A surface that mixes glutamates with exposed hydrocarbon asks two things of a binder: to cover the nonpolar side chains without stranding a charge, and to satisfy the polar groups it buries along the way. This largely helical site on YbeD, a proposed lipoate regulatory protein from a Candidatus Manganitrophaceae bacterium, posed that problem for a nanobody. All structures and binding outcomes here were predicted from modeled complexes, not measured.

Target sequence: MNLDDTDQRVLFTYPCEWTYKVIGYQESAIRQAISELVTEKSFEVSFSNKSSTKKYVSLSLDLVLENEEEREAIYMALKQHPAIKMVL

Starting nanobody: QVQLVESGGGLVQAGGSLRLSCAASGFTSSIYYMAWYRQAPGKEREWVAAIAPYTGDTKYADSVKGRFTISRDNAKNTVYLQMNSLKPEDTAVYYCYVYSGSQYWGQGTQVTVSA

Numbering runs sequentially along each chain, not by an antibody scheme. At the start, the nanobody's CDR1 lay against the target's Glu36, Leu37, Ala73 and Met76, and CDR2 against Met76 and Gln80. CDR3 reached from the target's Leu37 and Glu40 to the stretch between Asn67 and Ile74, while framework residues gathered around its Glu69.

Every replacement was made in the binder, on the best design so far, called the incumbent.

## Trial 1: Ser102 and Gln103

Ser102→Arg and Gln103→Ser came together in CDR3. Ser102 had rested on the target's Glu40, while Gln103 lay against Glu70 and hydrogen-bonded to its backbone and to Asn67. Predicted binding went down.

Arg102 still met Glu40, but without a salt bridge. Ser103 only grazed Glu70, both glutamine hydrogen bonds vanished, and the binder's Tyr97 lost its bond to the target's Glu69 backbone. Serine was probably too short, though the pairing left the blame uncertain.

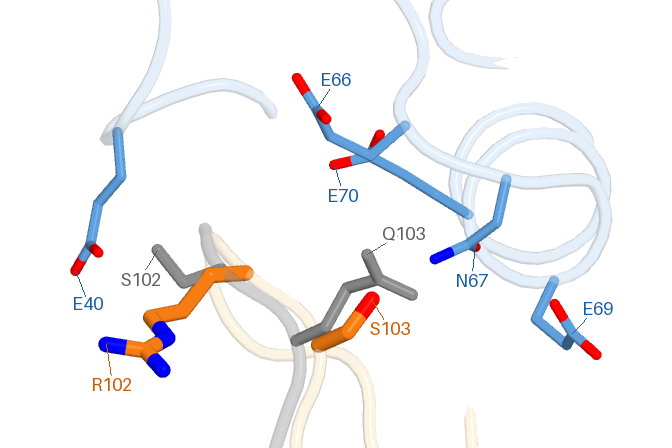
Ser102→Arg and Gln103→Ser near the target's Glu40, Asn67, Glu69 and Glu70, with old side chains gray, new ones orange and target residues blue. Here and below, any dashes link polar atoms that lie close in one sampled model; a bond that most other predictions lack is treated as absent in the text.

## Trial 2: Tyr32

Tyr32→Glu replaced a CDR1 ring that lay across the target's Glu36 and Leu37 and hydrogen-bonded to the Glu36 backbone. The model expected binding to fall sharply.

The variant could not be placed reliably on the target. A carboxylate would plausibly repel Glu36 and make a poor cover for Leu37.

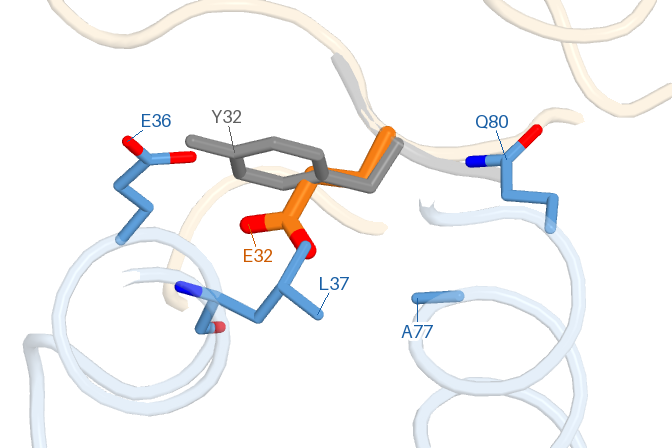
Tyr32→Glu laid onto the earlier design's pose, beside the target's Glu36 and Leu37.

## Trial 3: Tyr97 and Ser102

Tyr97→Arg was paired with Ser102→Asp. In CDR3, Tyr97 had leaned on the target's Glu69 and Ala73 and hydrogen-bonded to the Glu69 backbone, while Ser102 touched Glu40. The variant was predicted to engage the target far less strongly than the incumbent.

No trustworthy complex emerged. Losing the ring, putting an acid near Glu40, or both could have been responsible.

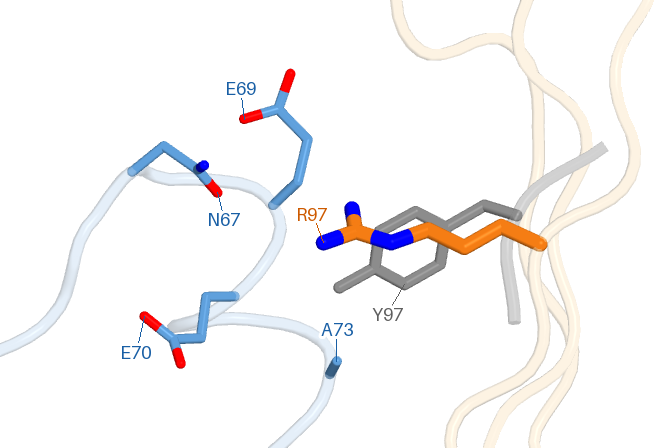
Tyr97→Arg with the target's Asn67, Glu69, Glu70 and Ala73.

## Trial 4: Tyr54 and Gln103

Tyr54→Leu changed a CDR2 residue that just brushed the target's Gln80, and Gln103→Tyr changed the partner of its Asn67 and Glu70. Carrying both, the binder was expected to attach less firmly.

Leu54 settled against Gln80, and Tyr103 stayed on Glu70 without either of glutamine's hydrogen bonds. The binder's Gly101 backbone gained a bond to the target's Thr39, while Tyr32 stopped pressing on Glu36. The new contacts apparently could not repay those lost.

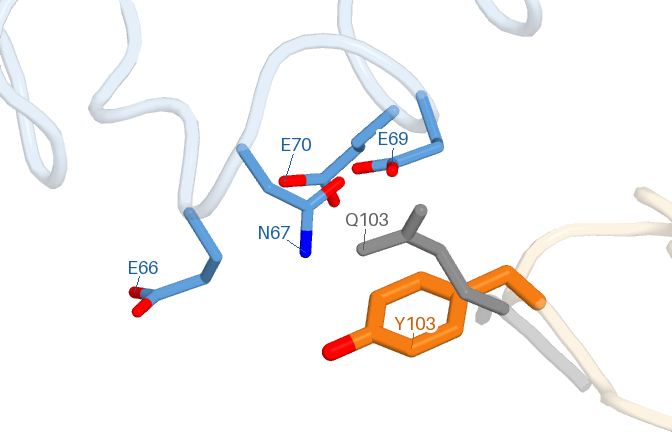
Gln103→Tyr with the target's Glu66, Asn67, Glu69 and Glu70.

## Trial 5: Ala52 and Tyr97

Ala52→Ser added a hydroxyl where CDR2 touched the target's Gln80, and Tyr97→Lys replaced the ring on its Glu69 and Ala73. This mutant should bind far less avidly than the incumbent, according to the model.

Its position on the target was left unresolved. As with arginine, a positive charge at 97 brought no evident benefit despite the nearby glutamates, although neither was tested alone.

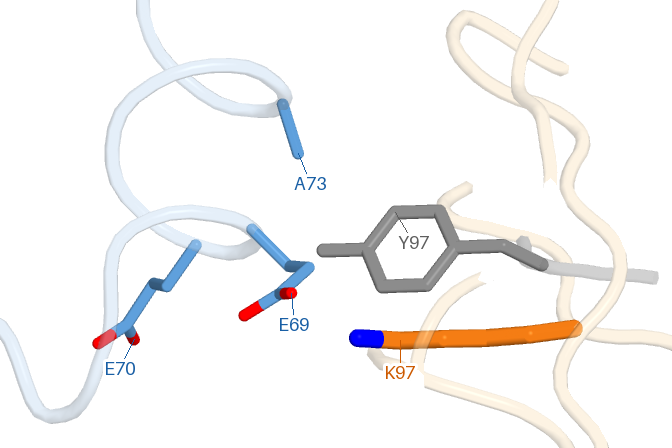
Tyr97→Lys with the target's Glu69, Glu70 and Ala73.

## Trial 6: Tyr32 and Ala52

Tyr32→Leu and Ala52→Ile put branched hydrocarbons at two positions. Tyr32 had covered the target's Glu36 and Leu37, with a hydrogen bond to the Glu36 backbone, and Ala52 had touched Gln80. Predicted binding moved upward, and this variant became the incumbent.

Leu32 kept Leu37 but gave up Glu36, and the binder's Ser102 drifted off Glu40. Ile52 reached the target's Met76 as well as Gln80. Better nonpolar contact plausibly outweighed the lost hydrogen bond, but neither replacement could be credited separately.

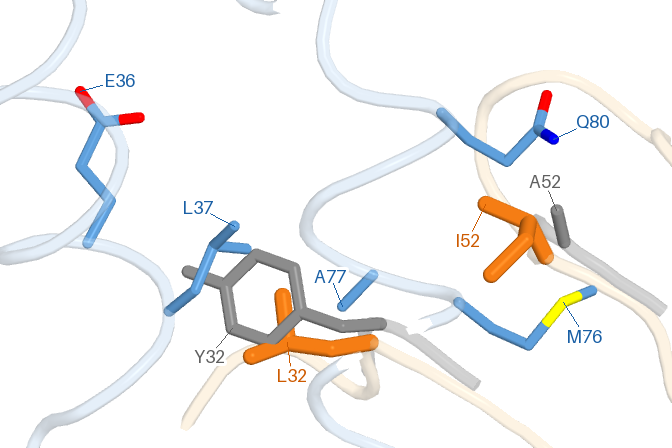
Tyr32→Leu and Ala52→Ile with the target's Glu36, Leu37, Met76 and Gln80.

## Trial 7: Gln103

Gln103→Asp exchanged the amide bonded to the target's Asn67 and Glu70 backbone for a shorter acid. The model expected a steep fall in binding.

It found no dependable arrangement for the complex. Aspartate's carboxylate cannot donate hydrogen bonds, and it would probably be repelled by the surrounding glutamates.

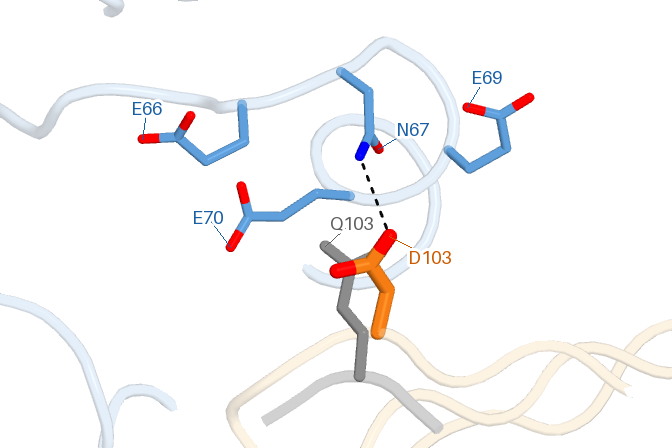
Gln103→Asp with the target's Glu66, Asn67, Glu69 and Glu70.

## Trial 8: Gln103

Gln103→Ser, now alone, shortened the same link to the target's Asn67 and Glu70. The variant engaged the target much less strongly than the incumbent in the prediction.

As in trial 1, serine scarcely reached Glu70, both hydrogen bonds went, and the binder's Tyr97 lost its bond to the Glu69 backbone. Being polar and neutral was evidently insufficient: glutamine's reach seemed to matter, and to help hold Tyr97 in place.

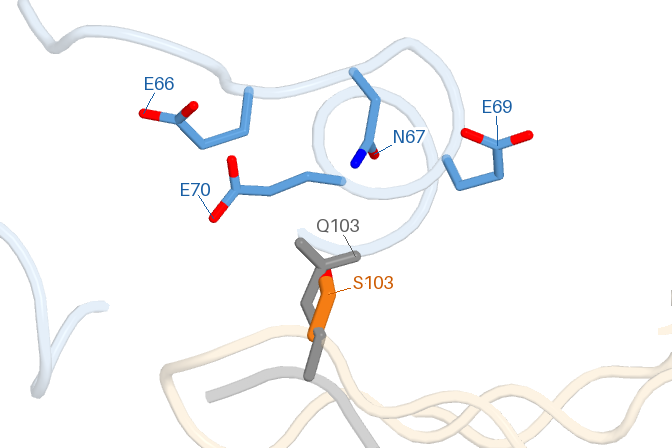
Gln103→Ser with the target's Glu66, Asn67, Glu69 and Glu70.

## Trial 9: Tyr99

Tyr99→Leu altered a CDR3 residue that lay on the target's Ala73 and Ile74 and hydrogen-bonded to the Leu37 backbone. With it, the binder was predicted to attach far less firmly.

Leu99 retained the nonpolar contacts but could not make the hydrogen bond. Tyrosine probably suited this spot because it could cover one helix while bonding to another.

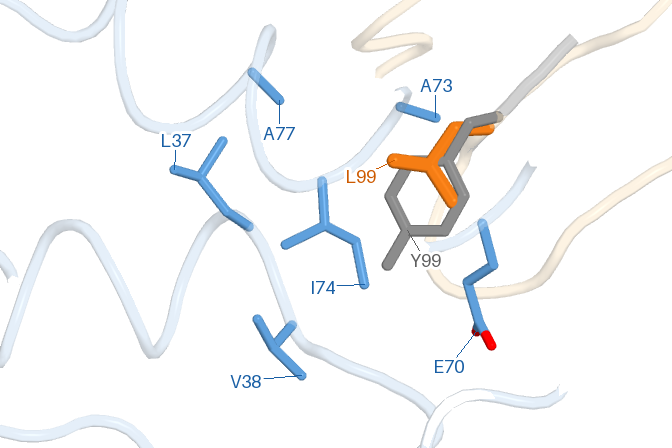
Tyr99→Leu with the target's Leu37, Glu70, Ala73 and Ile74.

## Trial 10: Asp57

Asp57→Tyr replaced a CDR2 acid that sat against the target's Gln80. By the model's estimate, the mutant should bind more avidly, and it took over as the incumbent.

Tyr57 kept Gln80 and extended to Met76, joining the binder's Ile52 over both. An aromatic ring makes a good partner for methionine, which probably helped, as may the removal of a negative charge facing an acidic target.

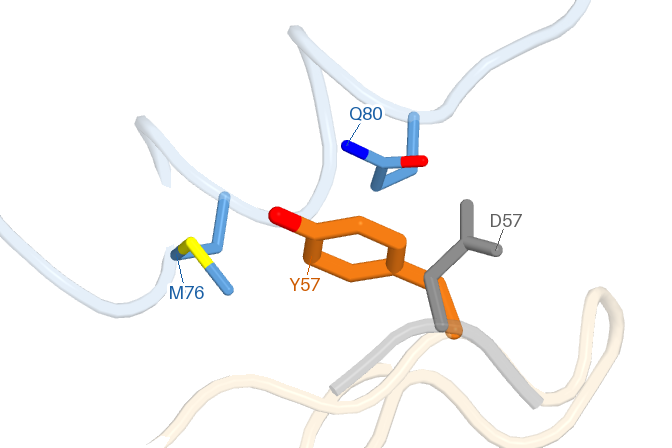
Asp57→Tyr with the target's Met76 and Gln80.

## Trial 11: Tyr97

Tyr97→Leu took away the ring lying on the target's Glu69 and Ala73, along with the hydroxyl bonded to the Glu69 backbone. Predicted binding dropped steeply.

Leu97 made only glancing contact with Glu69, and the binder's Gln103 lost its hold on Glu70, including the backbone bond. Together with trial 8, this suggested that Tyr97 and Gln103 supported each other.

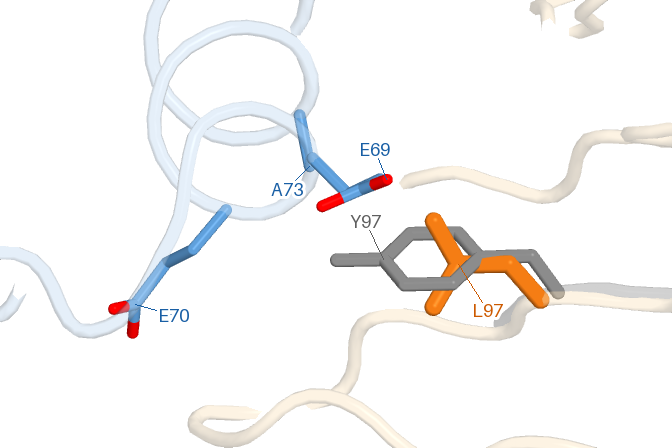
Tyr97→Leu with the target's Glu69, Glu70 and Ala73.

## Trial 12: Tyr57 and Tyr97

Tyr57→Arg replaced the ring over the target's Met76 and Gln80, while Tyr97→Phe removed the hydroxyl bonded to its Glu69 backbone. The model expected binding to fall a long way.

Arg57 touched Gln80 but not Met76. Phe97 still lay on Glu69 and Ala73, without the hydrogen bond. The binder's Tyr99 gained contact with Glu70 but lost its bond to the Leu37 backbone, and Gln103 lost its bond to the Glu70 backbone. Either end of the interface could have accounted for the decline.

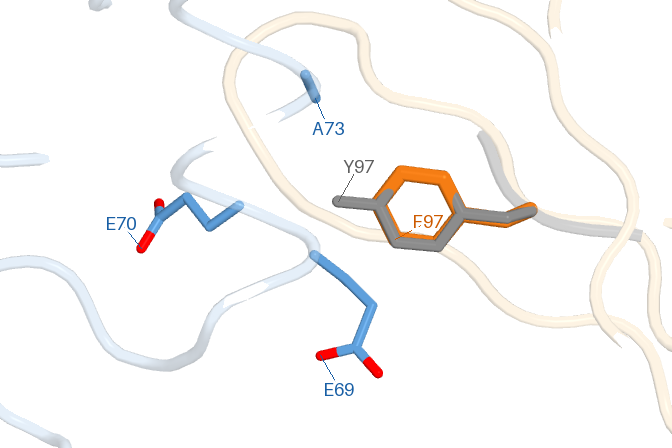
Tyr97→Phe with the target's Glu69, Glu70 and Ala73.

## Trial 13: Tyr57

Tyr57→Ser put a small polar residue in place of the ring covering the target's Met76 and Gln80. Modeled engagement was weaker than the incumbent's.

Ser57 hydrogen-bonded to Gln80, and the binder's Tyr54 picked up the target's Pro82, but position 57 no longer reached Met76. Covering the methionine appeared to be worth more than these additions.

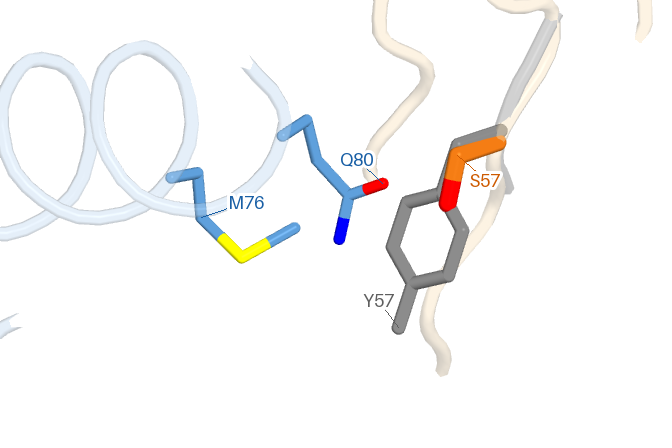
Tyr57→Ser with the target's Met76 and Gln80.

## Trial 14: Ile52 and Lys59

Ile52→Leu and Lys59→Met both changed CDR2 residues touching the target's Met76, with Ile52 also on Gln80. Carrying the pair, the binder was expected to attach much less firmly.

Both new side chains kept their predecessors' partners, though the binder's Tyr57 slipped off Met76. That hardly explained so large a drop. Altered branching at 52 or the lost charge at 59 may have contributed.

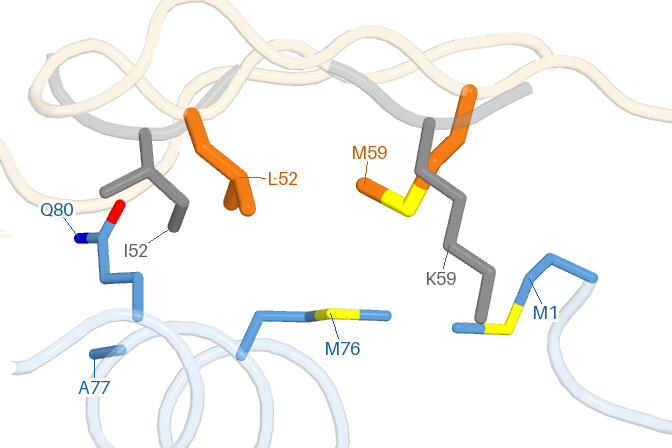
Ile52→Leu and Lys59→Met with the target's Met1, Met76, Ala77 and Gln80.

## Trial 15: Tyr97

Tyr97→Phe, this time alone, kept the ring that had lain on the target's Glu69 and Ala73 but removed the hydroxyl bonded to the Glu69 backbone. The prediction was that this mutant should bind less avidly than the incumbent.

Phe97 retained only Glu69. The binder's Tyr99 traded its bond to the Leu37 backbone for one to Glu70, and Gln103 lost its bond to the Glu70 backbone. The hydroxyl thus seemed to organize its neighbors. The decline was milder than with leucine, suggesting that the ring counted too, and milder than in trial 12, implicating Arg57 there.

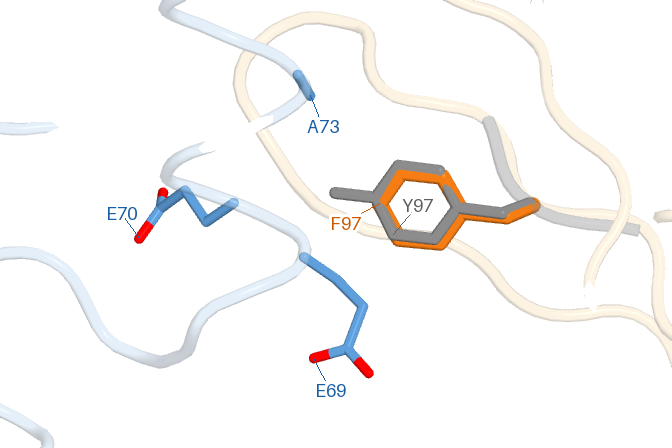
Tyr97→Phe with the target's Glu69, Glu70 and Ala73.

## Trial 16: Tyr54

Tyr54→His changed a CDR2 ring that skimmed the target's Leu37, Ala77, Gln80, His81 and Pro82. Predicted binding stayed about level, and the incumbent was kept.

His54 made no lasting contact with the target. Such light touches had presumably contributed little.

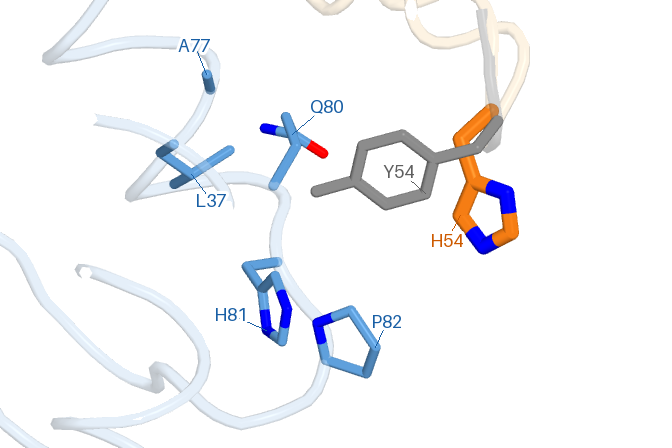
Tyr54→His with the target's Leu37, Ala77, Gln80, His81 and Pro82.

## Trial 17: Ile52 and Tyr57

Ile52→Asn and Tyr57→Ser put polar side chains at two positions covering the target's Met76 and Gln80. The model expected binding to fall heavily.

Asn52 hydrogen-bonded to Gln80, Ser57 only brushed it, and neither reached Met76. The loss exceeded that of Tyr57→Ser alone, suggesting that Ile52 supplied nonpolar contact for which a hydrogen bond was no substitute.

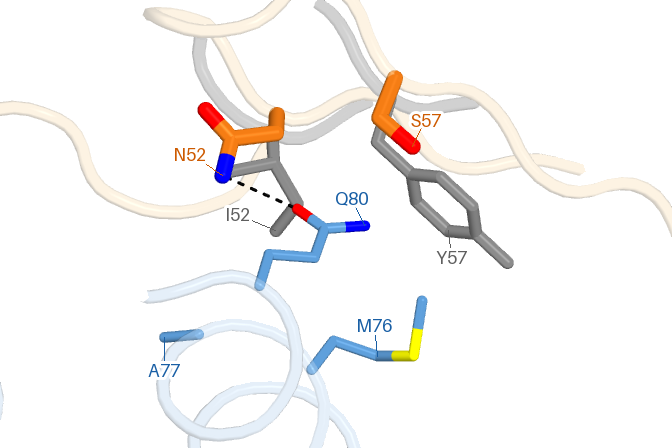
Ile52→Asn and Tyr57→Ser with the target's Met76, Ala77 and Gln80.

## Trial 18: Tyr57 and Ser100

Tyr57→Trp enlarged the ring on the target's Met76 and Gln80, and Ser100→Gly removed a CDR3 side chain that grazed its Thr39. The variant was predicted to engage the target less strongly than the incumbent.

Trp57 kept both partners, and Gly100 lightly touched Glu40. However, the binder's Lys59 left Met76, and Tyr99 again swapped its bond to the Leu37 backbone for one to Glu70. Crowding by tryptophan or loop flexibility from glycine could have been the cause.

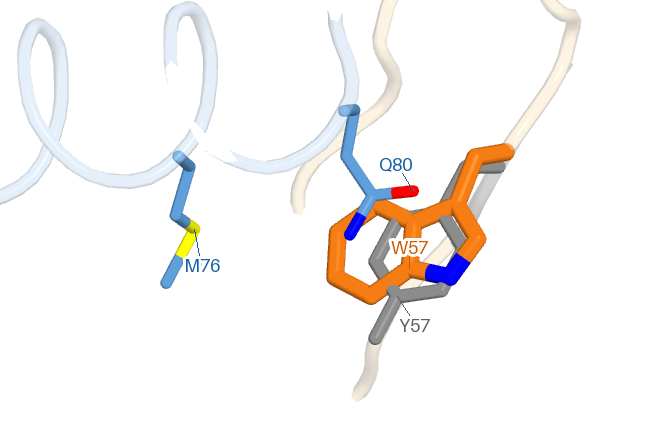
Tyr57→Trp with the target's Met76 and Gln80.

## What the predictions favor

The best design was the one from trial 10, carrying Tyr32→Leu, Ala52→Ile and Asp57→Tyr. Its predicted binding was far better than the starting nanobody's, and its interface was modeled with confidence.

Final nanobody: QVQLVESGGGLVQAGGSLRLSCAASGFTSSILYMAWYRQAPGKEREWVAAIIPYTGYTKYADSVKGRFTISRDNAKNTVYLQMNSLKPEDTAVYYCYVYSGSQYWGQGTQVTVSA

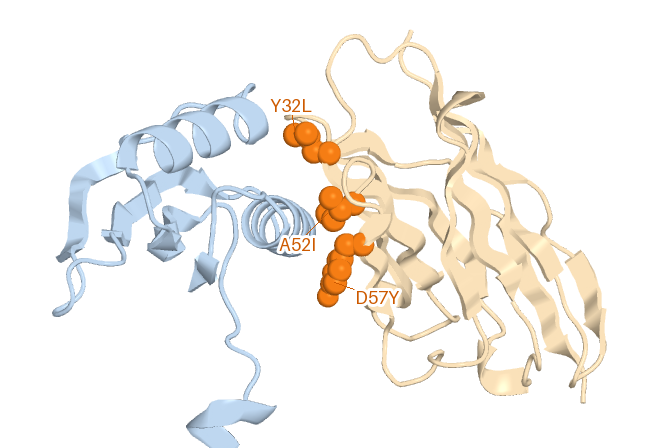
The final complex, with the target pale blue, the binder pale orange and the side chains that differ from the start as orange spheres.

On the target's acidic side, the predictions favor neutral residues that reach its backbone: Tyr97 to Glu69, Gln103 to Glu70 and also to Asn67, and Tyr99 to Leu37 while covering Ala73 and Ile74. These behaved as a network, and every variant that changed one lost ground. The binder's Tyr37, Trp105 and salt-bridging Arg45 around Glu69 were never varied, nor was Tyr33 on Ala73 and Met76.

Over the target's Met76 and Gln80, the predictions favor well-fitted nonpolar cover, with isoleucine at 52 and tyrosine at 57, next to Lys59. Leucine at 32 served against the target's Leu37, though it was tested only together with Ile52. Position 54 tolerated histidine.

They argue against acids at 32 or 103, against giving up the tyrosine hydroxyls at 97 and 99, and against trading cover of Met76 for a hydrogen bond to Gln80. Nor do they support adding positive charge simply because the target is acidic: no variant with a new arginine or lysine improved, although each carried a second replacement.